Our target is an Arthrobacter protein of the Immunity 26/phosphotriesterase HocA family. The site we are looking at is made largely of loops, with contributions from helices and strands, and it mixes hydrophobic side chains with charged ones.

Here is the target's sequence: MKDGDVFKIPLGDGRAAVGQVVSSYLSAYYVVIFDFVASEEEVPSLVTEALQSEPLFAGLSRDALFRPGRWQVLENRTVDSRKYLPAYKVGWQVPGEYMVVDFSGERMRPATELEKEILPNRTTLSAAIFEDAVRAHVGLEPWKEFFDELRVGDSVKSADLFDA

And here is the starting design, a minibinder of 73 residues: VYYEIYPYYYHDGDDDEIYMFYYLVPVDDDDDDVFVVDASDDDEDGVLTLDELEELLEKLDEKVLEALEKRNQ

Folding the sequences together gives this model.
Amino acid sequence: MKDGDVFKIPLGDGRAAVGQVVSSYLSAYYVVIFDFVASEEEVPSLVTEALQSEPLFAGLSRDALFRPGRWQVLENRTVDSRKYLPAYKVGWQVPGEYMVVDFSGERMRPATELEKEILPNRTTLSAAIFEDAVRAHVGLEPWKEFFDELRVGDSVKSADLFDA
Amino acid sequence: VYYEIYPYYYHDGDDDEIYMFYYLVPVDDDDDDVFVVDASDDDEDGVLTLDELEELLEKLDEKVLEALEKRNQ
């Protein structure tokens, strides 16, 4: 797996969604999944359309579904990591003190009081949770409140805090 | 010593529940133990090496794959 790898996610009804690997951290991959669904047969010819769709979900995923080919890599396309990669908060030496860290962990500074409130902890998920969220989004299973945590939303990006 | 908190969420396939545990990784220390805290079962807290943590995560990955394969049968 490498940055920019585009992959399809089977939905179990003959359709698939599309995601893209943005970056990695340790043994996990930061993926973005697009609001795009087509038949599994057609998806490889529709990658450009999928990548033009709105980002739907994003987060750090274990690689468990890539290794057996369930999430099949289709091709590689340039991805703008600055658009997606979040910043995180991490605890520091004194209880209640936090640092802000960029996605890779290479850049770090003390958090402001606002950043302590709004920044997430670095969170990794099993790949199945992303697949279940896509299935729920298209009506194949009930929506769970937890899936809202995966939405590409107003998260503060590493680039916003570190790339002036 | 600081610890980075790593929440981990997974679906194990035995039911339709999302489970969580978190682990604490020391910052700025070499080869320190990782503390695992299971939010779903208070009796399963433990201390692991980084290698043992990766083995645990790989076992959970296998459960996830098995559950999804069963769904598609």

Every structure here is computed, and every outcome comes from comparing how a model scores the predicted interfaces, so nothing is measured. Each variant is built on the best design so far, which we call the baseline. At the outset, the model cannot place the binder on the target with confidence.

We begin with p.Tyr2His and p.Asp61Ala, and the pair is inferior by the score. Binder position 2 lies in a loop and position 61 in the helix. With no reliable pose before or after, there are no contacts to explain the difference, and we keep the starting design.

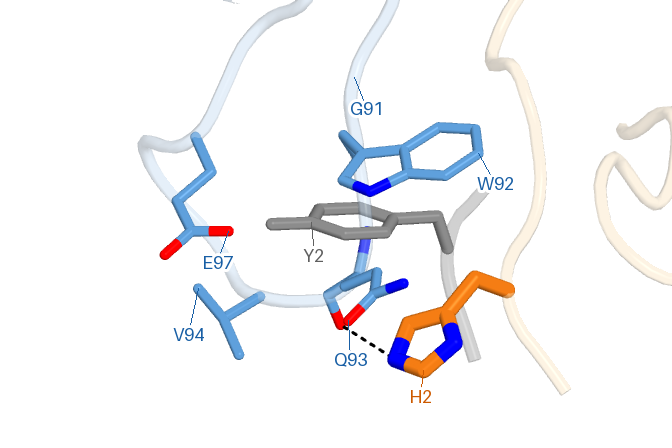
Here is p.Tyr2His near target Trp92, Gln93 and Glu97, with the old side chain gray, the new one orange and the target's residues blue. Here and below, any dashes link polar atoms that lie close in one sampled model; the text follows the consensus of the predictions, so the two can differ.

Next comes p.His11Tyr, in a binder loop, and the model finds this variant far more likely to bind. A defined pose appears, with Tyr11 lying against target Ala128, Ile129 and Asp132 and hydrogen bonding to that aspartate. Tyrosine plausibly suits this helical patch because its ring covers nonpolar surface while its hydroxyl can reach a carboxylate. This becomes the baseline.

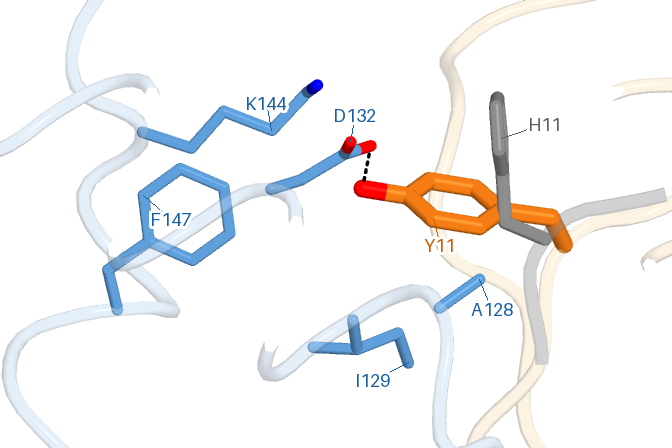
The p.His11Tyr mutation is shown with target Ala128, Ile129 and Asp132.

With p.Tyr6Trp, in the binder's first strand, the design is predicted to bind more weakly. Tyrosine hydrogen bonds to target Tyr25 and rests on Arg122. Tryptophan spreads across target Tyr25, Leu26, Arg122 and Thr123 and bonds to Thr124 instead, while binder Pro7 loses touch with target Asn121. The larger ring may disturb the strand's fit despite its broader reach, so Tyr6 stays.

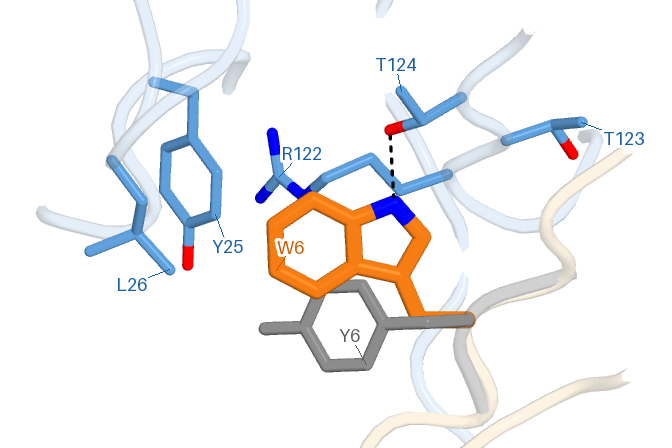
Target Tyr25, Leu26, Arg122, Thr123 and Thr124 appear around p.Tyr6Trp.

In the helix, p.Asp61Trp is far inferior by the score. The binder's aspartate sits against target Arg62 and Ala64 and forms salt bridges with Arg62 and Arg67, although target Asp63 is also close. With tryptophan, the model no longer settles on a pose. Losing the charge, adding bulk, or both could be responsible, and we discard the variant.

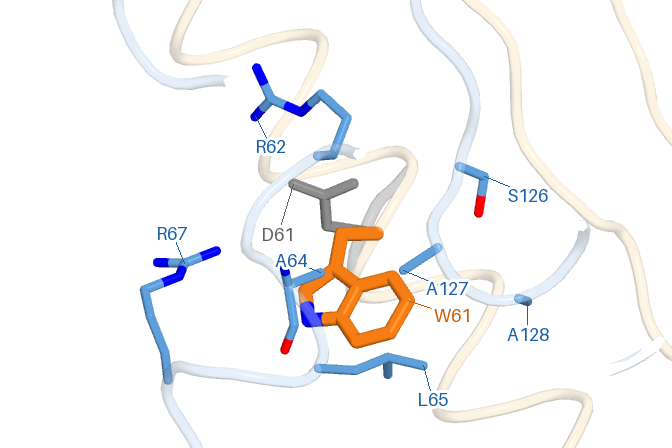
The p.Asp61Trp variant is laid onto the earlier pose, beside target Arg62, Ala64 and Arg67.

Back in the first strand, p.Tyr8Lys makes binding less likely, by the model. Tyrosine nestles against target Arg62, Thr124 and Leu125, whereas lysine only grazes Gln93 in a shifted pose. The binder's first two residues pick up contacts around target Ser126, Ala128 and Ile129, but its next three let go of Val90, Gly91 and Trp92. The ring probably helps hold the strand in position, and we retain it.

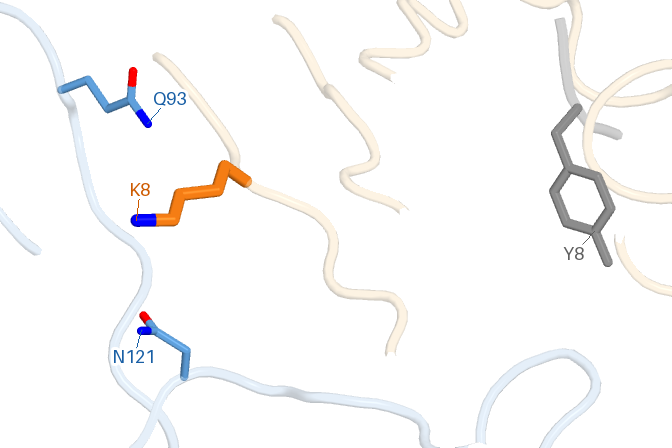
For p.Tyr8Lys, the old binder is laid onto the new pose, with target Gln93 and Asn121 drawn.

Now take p.Leu68Ile, in the helix, which is predicted to weaken binding. The binder's leucine touches target Leu65, Arg70 and Ala128, and isoleucine keeps only the latter two. These side chains are the same size, but isoleucine branches nearer the backbone, which may leave it short of the target's leucine. The baseline is unchanged.

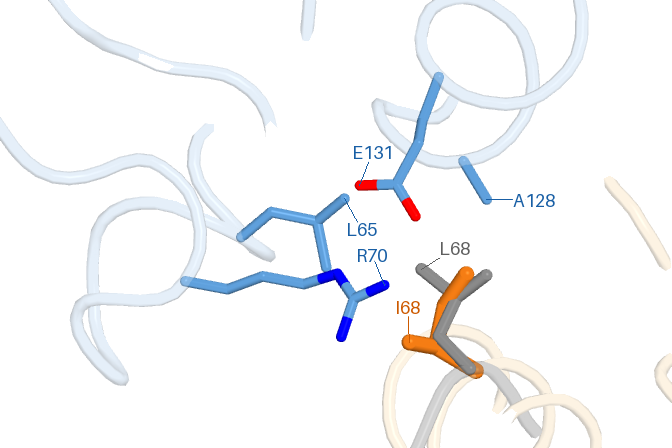
Here p.Leu68Ile is seen with target Leu65, Arg70 and Ala128.

The first-strand mutation p.Glu4Asp leaves the design far less likely to bind, by the model. Glutamate leans on target Val90 and makes a salt bridge with Arg122, while the aspartate variant cannot be placed reliably. Since the charge is the same, the likely issue is reach, as aspartate is one methylene shorter. We keep Glu4.

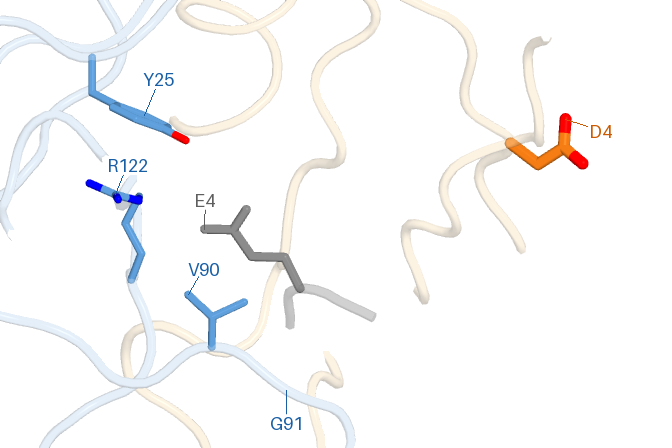
The p.Glu4Asp variant is superimposed on the earlier pose, near target Val90 and Arg122.

At the binder's amino terminus, p.Tyr2Ile is predicted to bind more tightly. Tyrosine rests against target Glu97, yet isoleucine makes no consistent contact in this prediction, so the contacts do not explain the gain. Ile2 joins Tyr11 in the baseline.

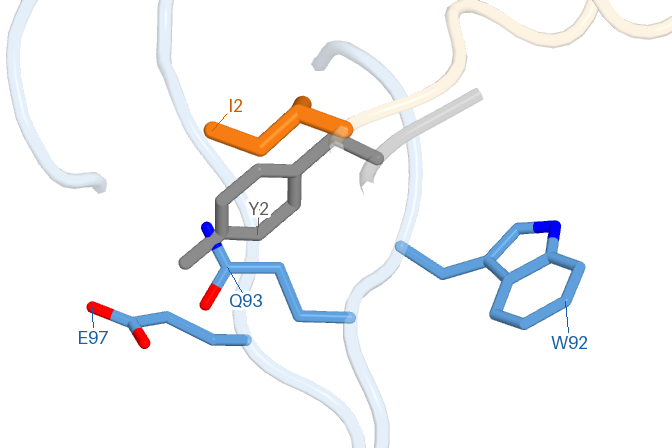
Target Trp92, Gln93 and Glu97 accompany p.Tyr2Ile.

Combining p.Ile2Leu with p.Leu65Phe leaves the score essentially level. Binder Leu2 reaches target Val90. In the helix, binder Leu65 touches only target Pro68, while phenylalanine adds the target's Leu65 and Arg70. Binder Glu69 and Arg71 gain salt bridges to target Arg70 and Glu131 respectively, though Arg71 also approaches the like charge of Arg70. Extra contacts need not make a better design, and neither mutation is carried forward.

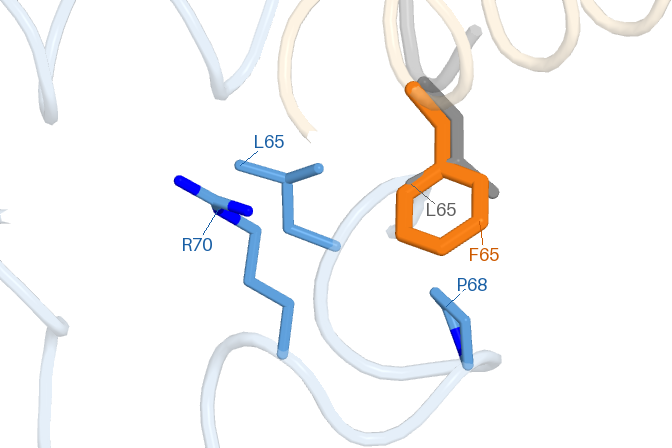
The binder's p.Leu65Phe is drawn with the target's Leu65, Pro68 and Arg70.

Two helix mutations together, p.Leu57Ile and p.Asp61Glu, come out superior by the score. Binder position 57 lies against target Arg62 either way. Glu61 still touches target Arg62 and Ala64, but gives up both the salt bridge to Arg62 and the close approach to Asp63. Meanwhile, binder Glu69 pairs with target Arg70. Reduced repulsion may contribute, though we cannot separate the two mutations. Both enter the baseline.

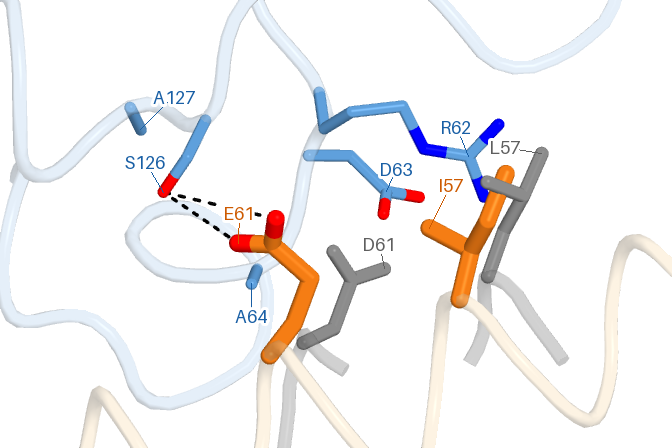
Both p.Asp61Glu and p.Leu57Ile are shown near target Arg62, Asp63 and Ala64.

Staying in the helix, p.Glu61Lys with p.Leu65Tyr is predicted to bind much more weakly. In the baseline, binder Glu61 meets target Arg62 and Ala64, and binder Leu65 meets target Pro68. The variant has no dependable pose. A lysine near the target's arginines could be repelled, but the tyrosine may share the blame, and we drop both.

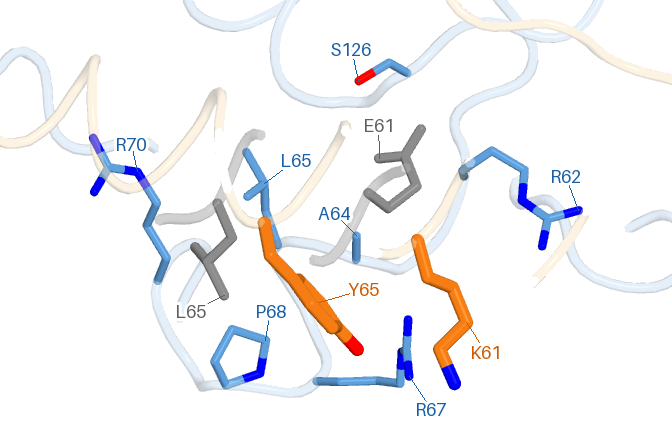
The variant with p.Glu61Lys and p.Leu65Tyr is laid onto the earlier pose, by target Arg62, Arg67 and Pro68.

Pair p.Tyr9Glu with p.Glu61Asn, and the model judges binding far less likely. Binder Tyr9, in the first strand, lies against target Thr123, Leu125 and Phe146, and its backbone hydrogen bonds to those of Thr124 and Ser126. After the mutations, the whole placement becomes uncertain. A carboxylate is probably a poor substitute for a ring on this largely nonpolar patch, although position 61 also loses its charge beside target Arg62. Neither change is kept.

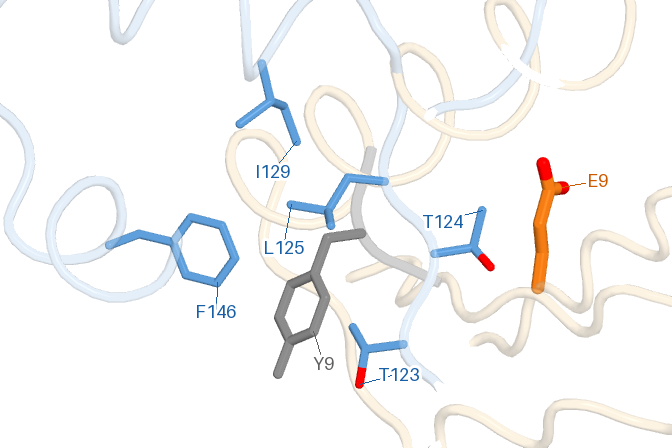
Here p.Tyr9Glu is overlaid on the earlier pose, with target Thr123, Leu125 and Phe146.

The variant carrying p.Ile2Val and p.Glu61Gln is inferior by the score. Where binder Ile2 just brushes target Gly91, valine contacts Val90 and Glu97. Binder Gln61 preserves the packing against target Arg62 and Ala64 and adds a hydrogen bond to the Ala64 backbone. Binder Glu58 gains a salt bridge to target Arg67 but also nears Asp63. These mixed changes offer no clear explanation, and the baseline stands.

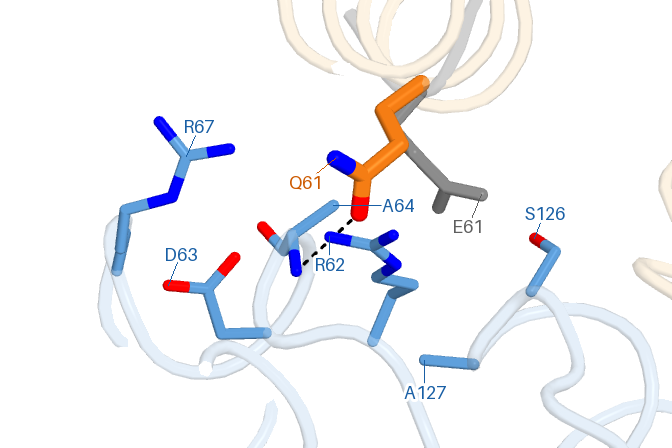
Target Arg62, Asp63, Ala64 and Arg67 frame p.Glu61Gln.

With p.Asp38Tyr and p.Asn72Asp, the prediction is for tighter binding. Binder position 38, in the third strand, has no lasting contact with the target in either form. At the end of the helix, position 72 trades a hydrogen bond to target Glu131 for a salt bridge to Arg70. Binder Glu69 loses its own bridge to that arginine, and binder Leu68 leaves target Ala128. The new charge pair is a plausible contributor, but neither mutation is tested alone. We carry both forward.

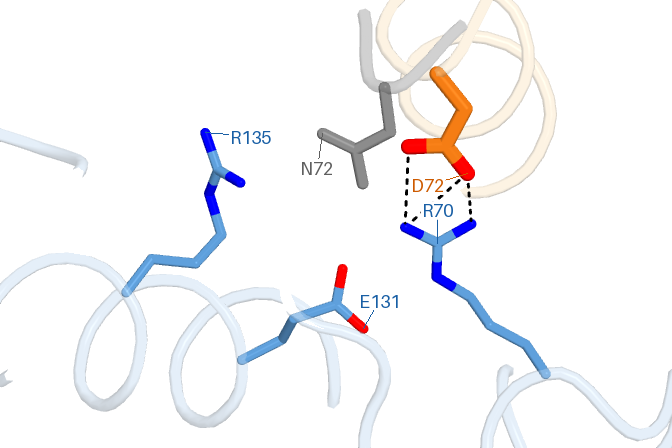
The p.Asn72Asp mutation appears with target Arg70, Glu131 and Arg135.

Turning to the strands, p.Pro7Thr plus p.Val37Ala is less likely to bind, by the model. Binder Pro7 touches target Asn121 and Thr123 and shares a backbone hydrogen bond with Thr124. Threonine adds a backbone bond to target Arg122 but loses Asn121, and binder Tyr8 slips off target Leu125. Binder position 37 has no stable target contact before or after. Proline's rigidity may help seat its neighbours, though the alanine could affect the fold. We keep neither.

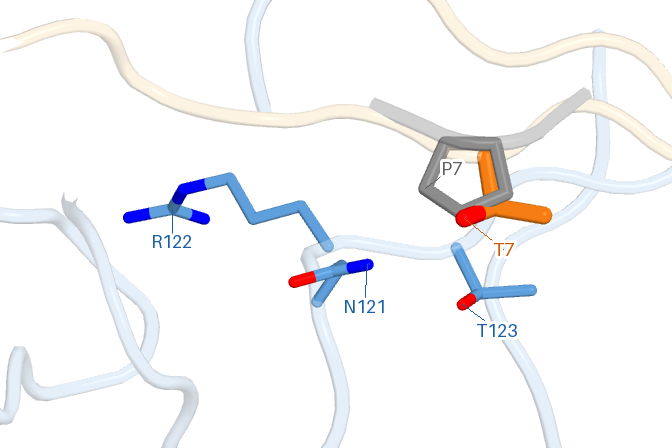
Here p.Pro7Thr is drawn with target Asn121, Arg122 and Thr123.

When p.Pro7Thr comes with the loop mutation p.Gly13Tyr, the design is predicted to bind more weakly. The changes at binder positions 7 and 8 recur. Unlike glycine, Tyr13 reaches target Ala128 and Asp132, hydrogen bonding to the latter. Binder Tyr11 leaves target Ala128 and Ile129 for Lys144, which also pairs with binder Asp16. The two tyrosines seem to compete for one patch, but the threonine is a suspect too, and the baseline holds.

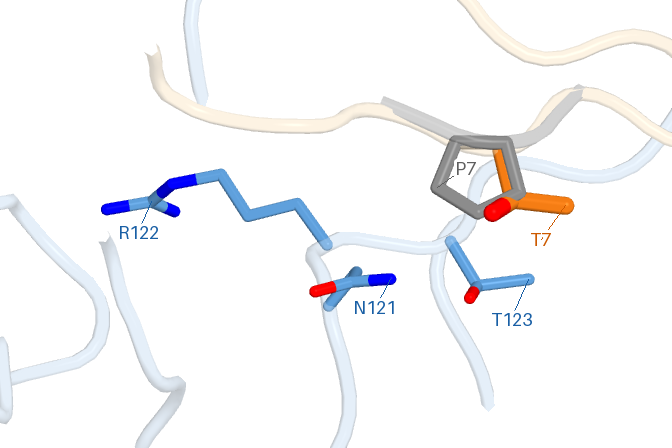
Target Asn121, Arg122 and Thr123 are shown beside p.Pro7Thr in this variant.

That leaves a best design carrying p.Tyr2Ile, p.His11Tyr, p.Asp38Tyr, p.Leu57Ile, p.Asp61Glu and p.Asn72Asp. The model is confident of its interface and finds it far more likely to bind than the starting design.

Its sequence is: VIYEIYPYYYYDGDDDEIYMFYYLVPVDDDDDDVFVVYASDDDEDGVLTLDELEELIEKLEEKVLEALEKRDQ

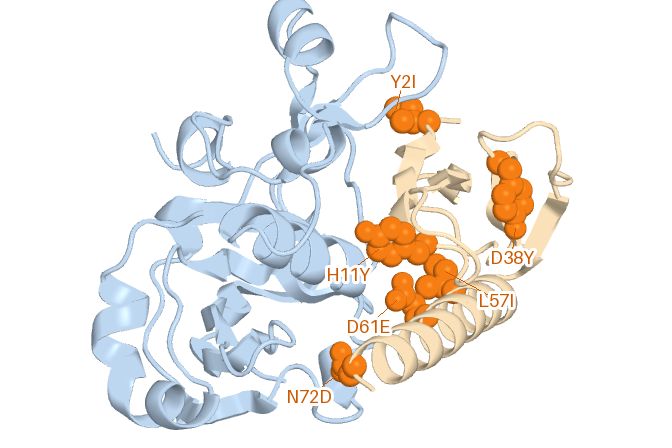
The whole final complex shows the target in pale blue and the binder in pale orange, with side chains that differ from the start as orange spheres.

So what does this target want from a binder? The predictions favor a strand held by backbone hydrogen bonds, from binder positions 3, 7 and 9 to target Gly91, Thr124 and Ser126. Along it, they favor a glutamate at 4 long enough to reach target Arg122, tyrosines at 6 and 8, and, on the evidence of paired mutations, proline at 7 and tyrosine at 9. Just beyond, tyrosine at 11, against target Ala128, Ile129 and Asp132, gives the clearest single gain. Isoleucine is preferred to tyrosine at 2, though its contacts vary between predictions.

On the binder's helix, the predictions favor leucine at 68, against target Leu65, and an acidic residue at 61. The best design also meets target Arg62 with Glu54 and Ile57, target Arg70 with Asp72, and the target's acidic Glu131, Asp132 and Glu141 with Arg71, though none of these is tested alone.

By the same predictions, we should avoid shortening the acid at binder position 4, enlarging the ring at 6, putting charges in place of the rings at 8 or 9, crowding Tyr11, or giving up the acid at 61. And we should judge any new contact by what it displaces.